User: What surface of the target does this 72-residue minibinder cover? The target is acyl-coenzyme A thioesterase THEM4 from a candidate division WOR-3 bacterium.

Target: MSSSNKLDLQDKDTCFVCGRSNPSGLRLPIVADDQGAHFEYVIPEHYQGWHGIAHGGIVATLLDELMAWSTKTRGYSTVTAEMNVRFRKPVPVGRKIYGQGWITAEQGRLVLAASRLTDPAGTVLAEATGKLWKVSERH

Starting binder: MDEDFEDRTVRVIIHGSDPAASFLLAAAAFARTPEERERALRESAEFIERNFGIKVYARFLGPNTIEVTVED

Structure prediction before any mutation:
């Protein structure tokens, strides 16, 4: 194993949420298209906060990633400056859930976005709005 | 016990360069007492540092608002 303690936080492949190279990560199968971002996912049971219920931090993380990925087809990257998360109903671990994220407005460097998690019946379990800043990509 | 899930909104404000793992801190708002909230915030920050090598400083600005500063 490499003894390097690299702290290169710009490497998306090591991202906690969607990185393929982060063994401690969620490895979220998030997809971007012309409508925004979406996924279907089963939150691993070890991320529960209460018995059978996903940790609220994991829920917030999924909602943020959806907003960030909703810009993938727009040709820029973002950082989230603020997110408001509404936890409406328990989000289960060990069961399939669905995520959606989309841009609601763009004004210069500011991007407004929203996201939600639903169960298979379409019930909204949690949702978010966010303020994101466009950032320059590295070459 | 007849404890119900509480519908609530949590606001997270982030200063810094890597906000994705910082949203794990949102769970701290669900602790019942001020002491439990502070413990949850500290434990979440320690988890983030241990698993991502990112030091974060976090505080409550209100009962449902968390401010996070990510140290590079």
């Amino acid at each position: 194993m490499s003894s390097s303690n690299k702290l290169d936080l710009q490497d998306k492949d090591t991202c906690f949420v969607c990185g393929r190279s982060n063994p401690s990560g969620l490895r979220l199968p998030i997809v971007a298209d012309d409508q925004g971002a979406h996924f279907e996912y089963v939150i691993p049971e070890h991320y529960q906060g209460w018995h059978g219920i996903a940790h609220g931090g994991i829920v917030a993380t999924l909602l943020d990633e959806l907003m960030a990925w909703s810009t993938k087809t727009r040709g820029y990257s973002t950082v989230t400056a603020e997110m408001n998360v509404r936890f409406r109903k328990p989000v289960p671990v060990g069961r399939k859930i669905y995520g959606q994220g989309w841009i609601t407005a763009e004004q210069g460097r500011l991007v407004l976005a929203a996201s939600r998690l639903t169960d298979p019946a379409g019930t909204v379990l949690a949702e978010a709005t966010g303020k994101l800043w466009k950032v320059s990509e590295r070459h | 016990m007849d404890e119900d899930f509480e519908d609530r909104t949590v606001r997270v404000i982030i200063h810094g360069s890597d906000p994705a793992a910082s949203f794990l801190l949102a769970a701290a708002a669900f602790a019942r007492t001020p002491e439990e909230r502070e413990r949850a915030l500290r434990e979440s920050a320690e988890f983030i540092e241990r698993n991502f090598g990112i030091k974060v400083y976090a505080r409550f600005l209100g009962p449902n608002t968390i401010e996070v500063t990510v140290e590079d």

Advisor: It covers a strand edge, target Ala81 to Phe87, which pairs with the binder's first strand, plus nearby loops and the target helix around Gly56 to Asp64. All structures and binding effects here come from computation, not experiment.

User: Binder Asp7, in a loop, forms a salt bridge with target Arg86, and Ala27, in the binder's first helix, rests on target Gly56. Does D7E/A27G attach better?

Advisor: Yes, it is predicted to attach better, and both edits carry forward. Glu7 keeps the bridge and also reaches target Arg88, while Gly27 only grazes target His55 to Gly57. Either longer reach or reduced crowding could explain the gain.

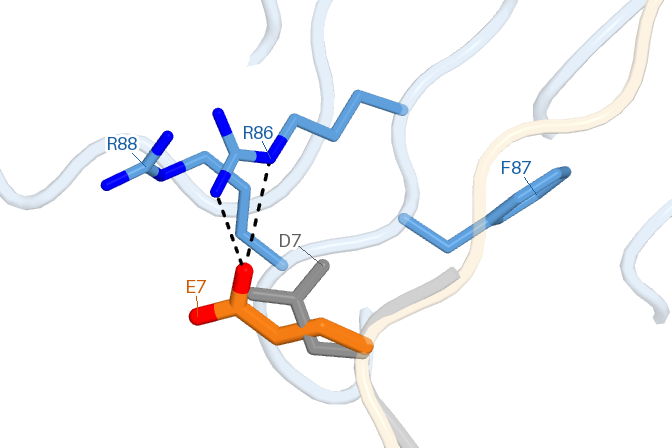
D7E beside target Arg86, Phe87 and Arg88, with the old side chain gray, the new one orange and target residues blue. These views use one predicted model apiece and draw its polar contacts as dashes; the text counts only contacts that most of the models share.

User: Binder loop residue Phe5 lies against target Phe87 through Pro90, and the binder's helical Phe30 also meets target Phe87. Would F5L/F30W be an upgrade?

Advisor: No, a large predicted downgrade. Leu5 moves to target Ile53, while Trp30 stays on target Phe87. Losing the ring along the target loop may be costly, though tryptophan's bulk could contribute.

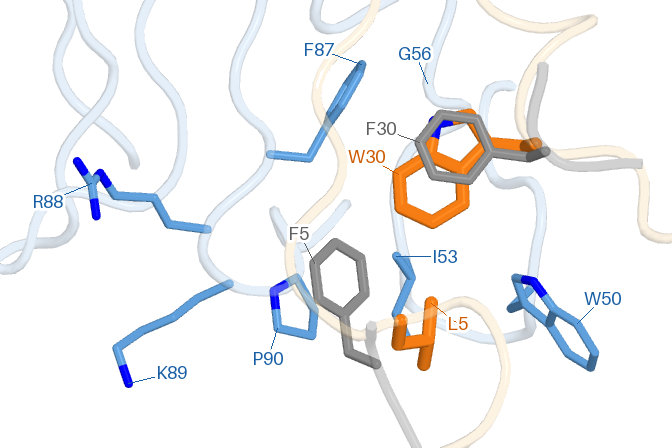
F5L/F30W with target Trp50, Ile53, Gly56 and Phe87 through Pro90.

User: Claim: F5Y/A20L beats the best design so far. It changes the same Phe5 and binder loop residue Ala20, which brushes target Thr61 and Glu65. Agree or disagree?

Advisor: Disagree; predicted binding is far worse. The binder has no reliable placement, so contacts cannot show whether the added hydroxyl or the larger leucine is responsible.

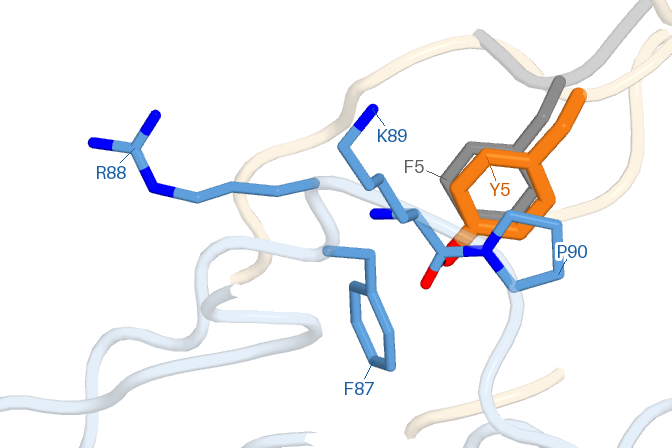
F5Y with target Phe87, Arg88, Lys89 and Pro90.

User: Binder Phe23, in the first helix, sits against target Ala60, Asp64, Thr80 and Met83, and binder Phe30 against target Phe87. Is binding worse or better with F23Q/F30Y?

Advisor: Far worse, as modelled. Gln23 touches target Thr61 and hydrogen-bonds to Asp64, and Tyr30 meets target Gly56 and Phe87. The binder shifts, and its Asp18 loses contact with target Val79 and the Thr80 backbone. A hydrogen bond may be poor compensation for the ring's packing.

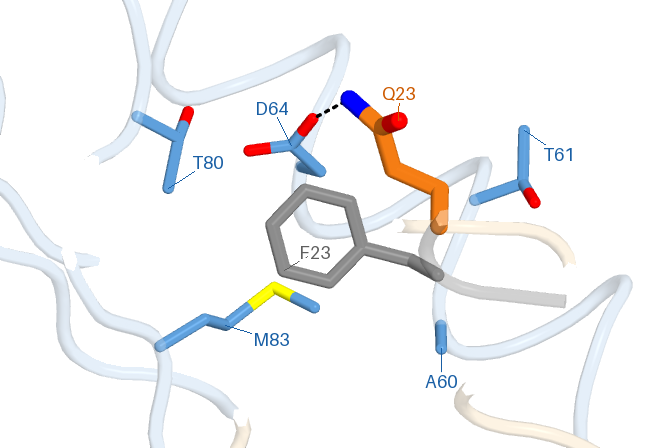
F23Q with target Ala60, Thr61, Asp64, Thr80 and Met83.

User: Binder loop residue Asp18 touches target Val79 and hydrogen-bonds to Thr80, but lies near the target's negative Asp64. Should D18F/F23Y, which also alters that Phe23 ring, go into affinity maturation?

Advisor: No; it is predicted to undermine binding severely. The binder shifts, Phe18 finds no stable contact, and Tyr23 relocates to target Phe16 and Ile58. Abandoning both sites probably outweighs any relief from charge repulsion.

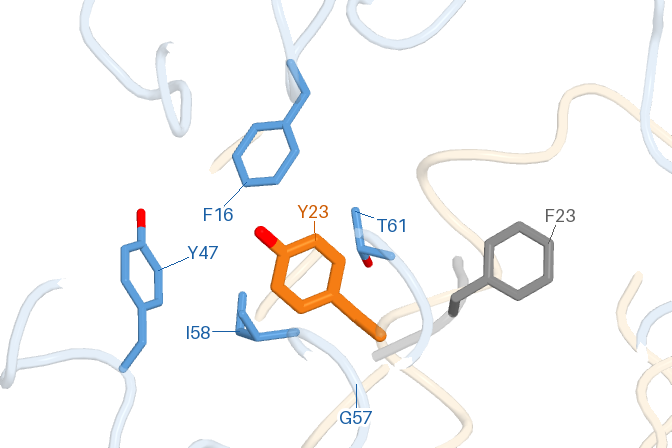
F23Y with target Phe16, Tyr47, Ile58 and Thr61, the old binder overlaid on the new pose.

User: F5A/T9E replaces the ring on the target's Phe87 loop and binder strand residue Thr9, which skims target Asn84 to Arg86. Does this variant attach better?

Advisor: No, it is expected to attach far less well. Ala5 has no lasting contact, and Glu9 skims the same residues as before. The missing ring is the likelier cause, though it is not isolated.

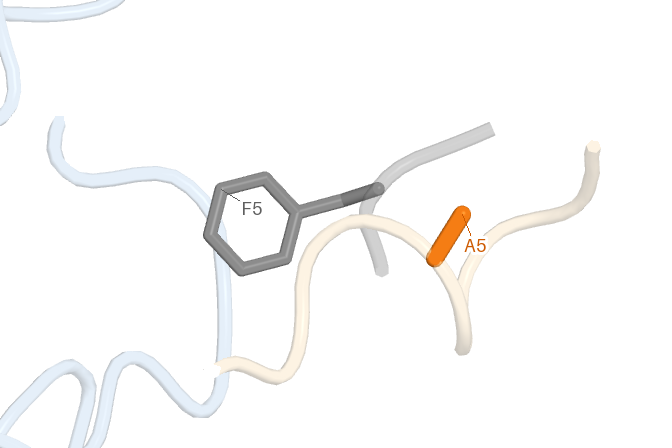
F5A, with the old binder overlaid on the new pose and no target residue near enough to draw.

User: Binder strand residue Ile13 lightly touches target Ala81 and Glu82, while binder Phe23 occupies the site by target Met83. Would I13F/F23N be an upgrade?

Advisor: No, a steep downgrade in the predictions, with no dependable pose to interpret. Small, polar asparagine plausibly cannot replace the ring, but Phe13 may also interfere.

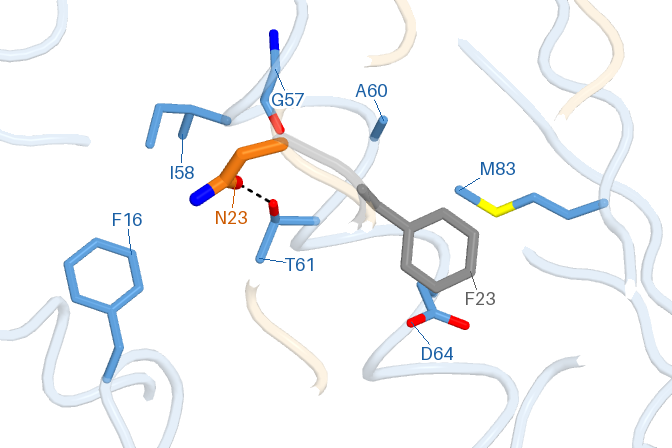
F23N with target residues including Ala60, Thr61, Asp64 and Met83.

User: Binder strand residue Arg11 touches target Asn84 and forms a salt bridge with Glu82; binder helix residue Leu24 covers target Gly57 and Ile58. Claim: R11K/L24K beats the best design so far. Agree?

Advisor: Disagree; computed binding is much worse. Lys11 preserves arginine's contacts, but Lys24 only grazes target His55 and Gly57. The binder shifts, loosening its Asp18. A charge replacing nonpolar packing at position 24 is the likelier problem.

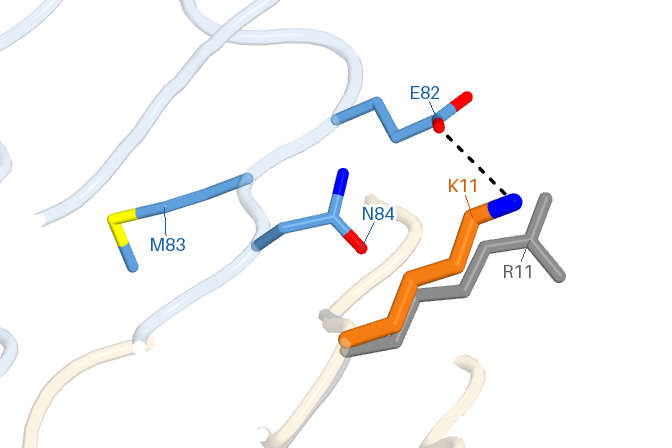
R11K with target Glu82, Met83 and Asn84.

User: Binder strand residues Arg8 and Val12 make backbone hydrogen bonds with target Phe87 and Met83, respectively. Worse or better with R8Y/V12I?

Advisor: Much worse, by prediction. Both bonds survive and Tyr8 adds packing against target Phe87, yet binder Asp18 loses target Val79 and the Thr80 backbone. Extra bulk may disturb how the strand seats.

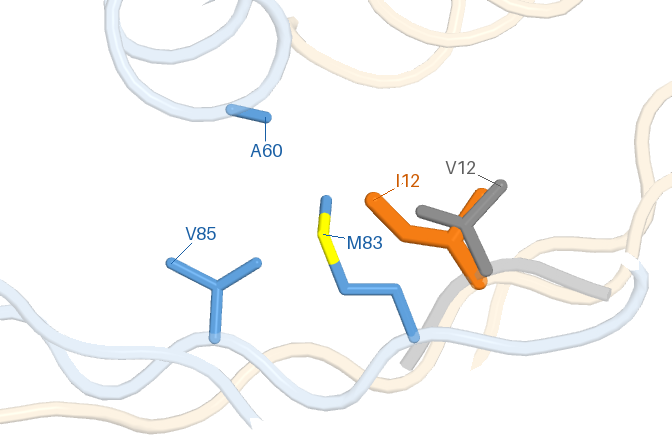
V12I with target Ala60, Met83 and Val85.

User: Asn51, in the binder's second helix, just brushes target Val17 and Arg20. Should N51K go into affinity maturation?

Advisor: Optional; predicted binding is about unchanged, and the edit is not kept. Lys51 merely grazes target Ser24, suggesting a peripheral position.

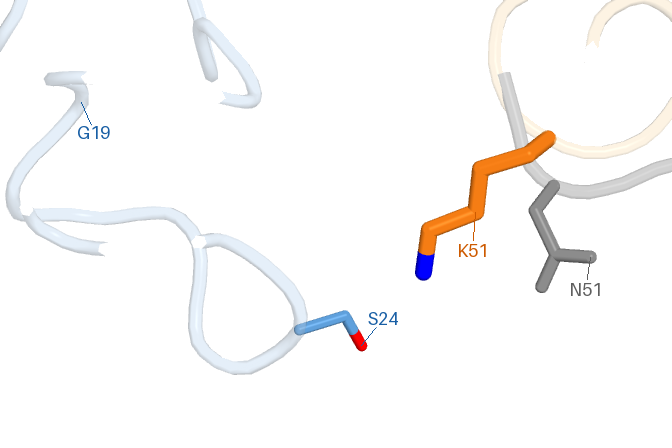
N51K with target Gly19 and Ser24.

User: Binder Glu7 bridges to target Arg86 and leans on Arg88. Does the binder attach better after E7F?

Advisor: No, it is predicted to attach far less well, and no trustworthy pose emerges. Phenylalanine cannot form the salt bridge that both aspartate and glutamate make, so negative charge probably matters here.

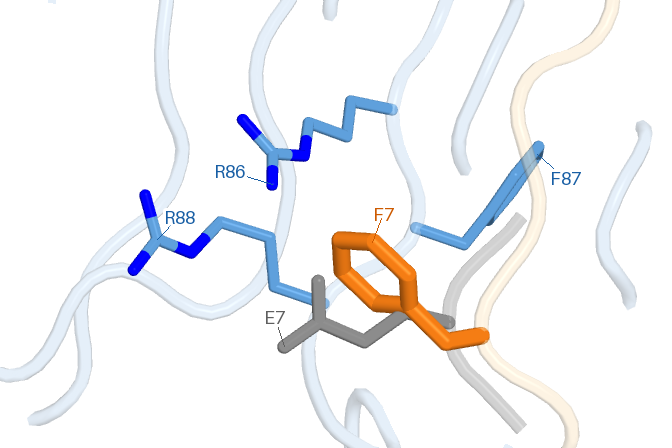
E7F with target Arg86, Phe87 and Arg88.

User: Suppose N51M replaces that binder asparagine near target Val17 and Arg20. An upgrade?

Advisor: No, more of a wash in the predictions, so Asn51 stays. Met51 makes no consistent contact, again suggesting a peripheral position. Binder Asp18 also loses some contact with target Thr80, apparently at little cost.

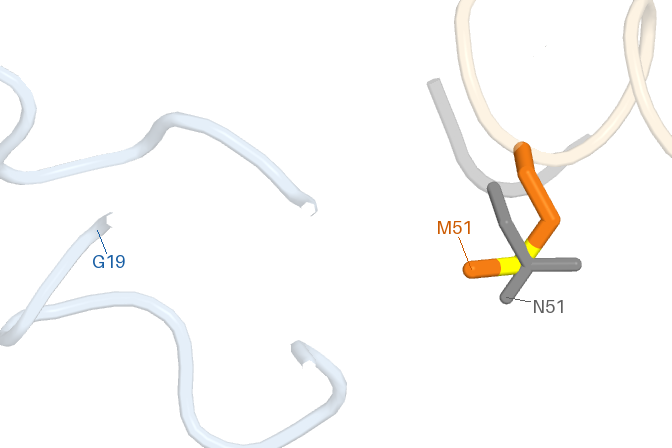
N51M with target Gly19.

User: In the binder's first helix, Leu24 covers target Gly57 and Ile58, and Ala26 scarcely reaches target Ala60. Claim: L24K/A26V binds better. Agree or disagree?

Advisor: Disagree; modelled binding is far worse. Val26 presses on target Ala60 and Phe87, but Lys24 only brushes target Thr61. The binder shifts, gaining contacts through its Met1 and Ile14 while losing some through Asp18. Both Lys24 variants fare badly, which casts suspicion on lysine without isolating it.

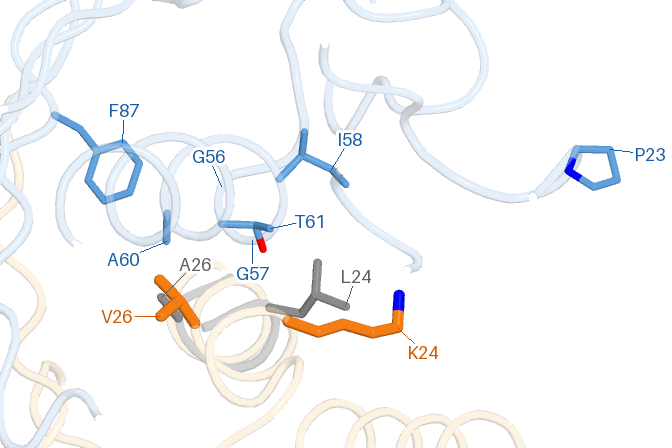
L24K/A26V with target residues including Gly57, Ile58, Ala60, Thr61 and Phe87.

User: Is binding worse or better with L24W alone, at that same contact with target Gly57 and Ile58?

Advisor: Worse, as computed. Trp24 keeps target Ile58 and reaches Tyr47 and His55, but gives up Gly57. Leucine's compact shape probably fits this helix surface better.

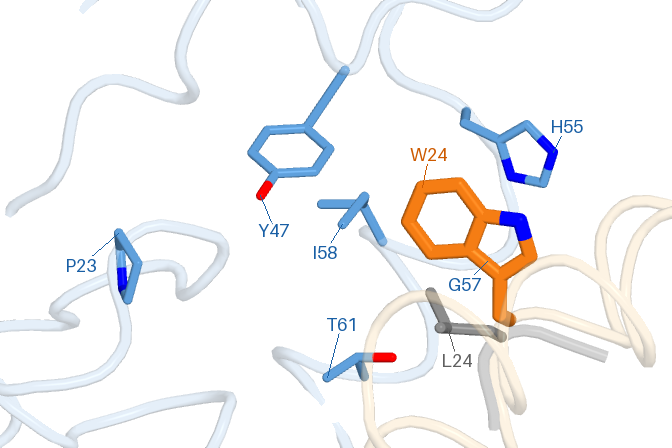
L24W with target residues including Tyr47, His55, Gly57 and Ile58.

User: Phe52, in the binder's second helix, currently rests on target Gly19. Should F52T go into affinity maturation?

Advisor: Yes; it is predicted to boost binding and joins the best design so far. Thr52 has no stable target contact, and binder Asp18 loses its packing on target Val79 and a hydrogen bond to Thr80. The contacts do not explain the gain.

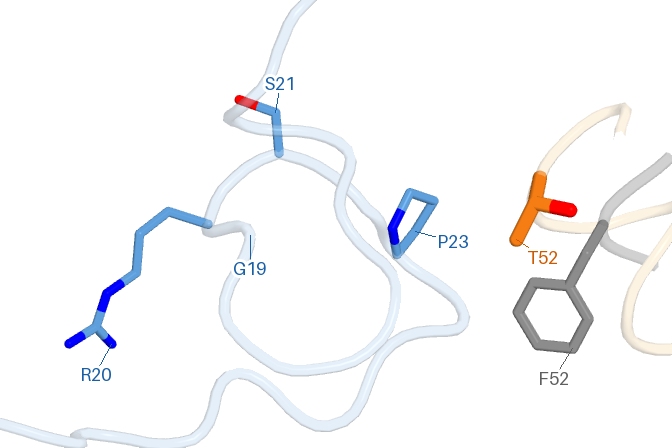
F52T with target Gly19, Arg20, Ser21 and Pro23.

User: In the binder's loops, Ser17 grazes target Val79, and Pro63 has no lasting target contact. Does S17E/P63E attach better?

Advisor: Yes, it is expected to attach better, and both edits are kept. Glu17 lies against target Val79, while Glu63 still lacks a steady contact. Longer reach at position 17 may help, as might the added negative charge.

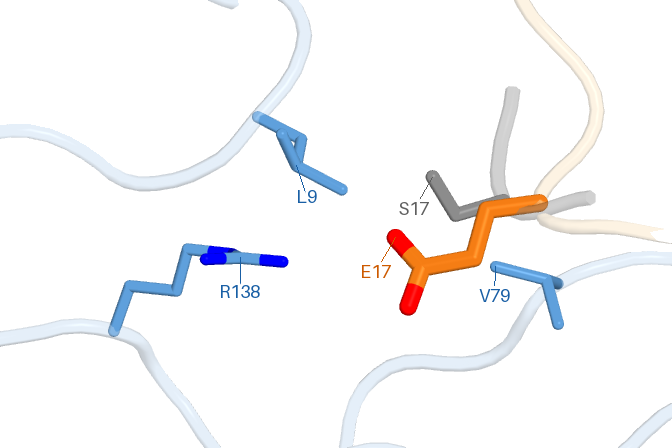
S17E with target Leu9, Val79 and Arg138.

User: Binder strand residue Thr9 now skims target Val85 and Arg86. Would T9Y be an upgrade?

Advisor: No, a predicted wash, so Thr9 remains. Tyr9 rests on target Asn84 and hydrogen-bonds to it, but that bond may simply replace one with water.

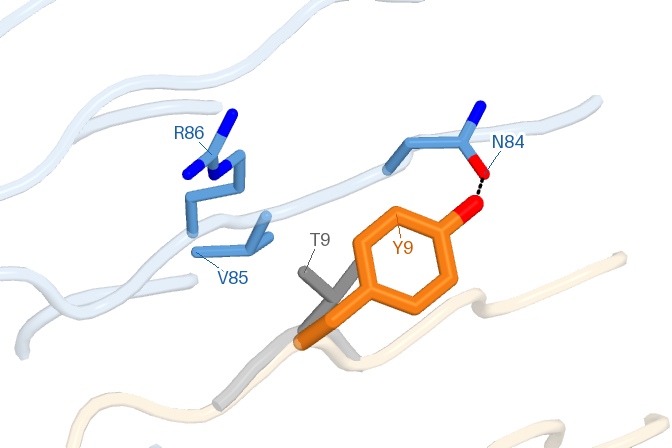
T9Y with target Asn84, Val85 and Arg86.

User: Binder Phe5 lines target Phe87 through Pro90, and binder strand residue Ile14 pairs with the backbone of target Ala81. Claim: F5Y/I14Y beats the best design so far. Agree?

Advisor: Disagree; predicted binding is far worse. Tyr5 keeps the loop contacts, Tyr14 keeps the pairing and adds packing on target Ala81, and binder Leu24 gains a backbone hydrogen bond to target Thr61. These contacts leave the loss unexplained.

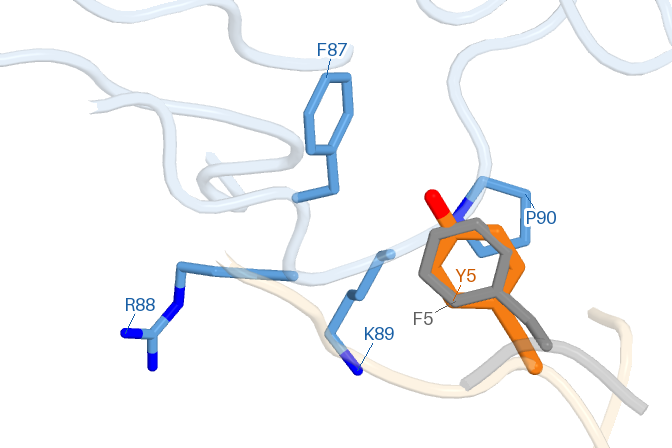
F5Y with target Phe87, Arg88, Lys89 and Pro90.

User: Binder strand residue Val10 pairs with the backbone of target Val85 and touches Phe87. Worse or better with V10F?

Advisor: Far worse, as modelled. Phe10 retains both contacts, and binder Met1 picks up target Trp50. The contacts show no clear cause, though a ring may crowd a space suited to valine.

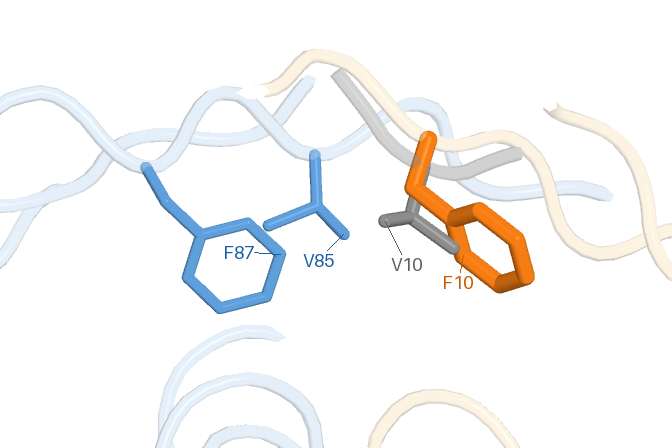
V10F with target Val85 and Phe87.

User: Which design comes out best overall?

Advisor: The one carrying D7E/S17E/A27G/F52T/P63E. It is predicted to bind far better than the start, with a confidently modelled interface.

Final binder: MDEDFEERTVRVIIHGEDPAASFLLAGAAFARTPEERERALRESAEFIERNTGIKVYARFLGENTIEVTVED

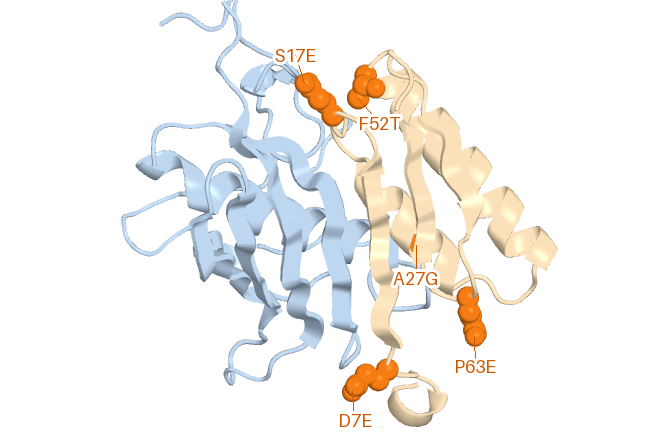
The whole final complex, with the target pale blue, the binder pale orange and side chains that differ from the start as orange spheres.

User: What does this target want from a binder?

Advisor: The predictions favor a binder strand whose positions 8, 10, 12 and 14 pair with the backbone of target Phe87, Val85, Met83 and Ala81, with compact valine at 10. Complementary charges flank that pairing: binder Glu7 meets target Arg86, and binder Arg11 meets target Glu82.

They also favor keeping the nonpolar packing: binder Phe5 along target Phe87 through Pro90, Phe23 by target Ala60 and Met83, Leu24 over target Gly57 and Ile58, and Phe30 on target Phe87. Binder Glu17 and Asp18 hold the end by target Val79 and Thr80. Much of this rests on paired edits, so individual contributions are uncertain. Threonine is preferred to phenylalanine at binder position 52, while 51 tolerates both replacements tried.

The predictions argue against replacing the acid at binder position 7 with phenylalanine, or placing large rings at 10 or 24. Less directly, they discourage shrinking or adding polarity to Phe5 and Phe23, and putting lysine at 24. Additional contacts alone do not ensure better predicted binding.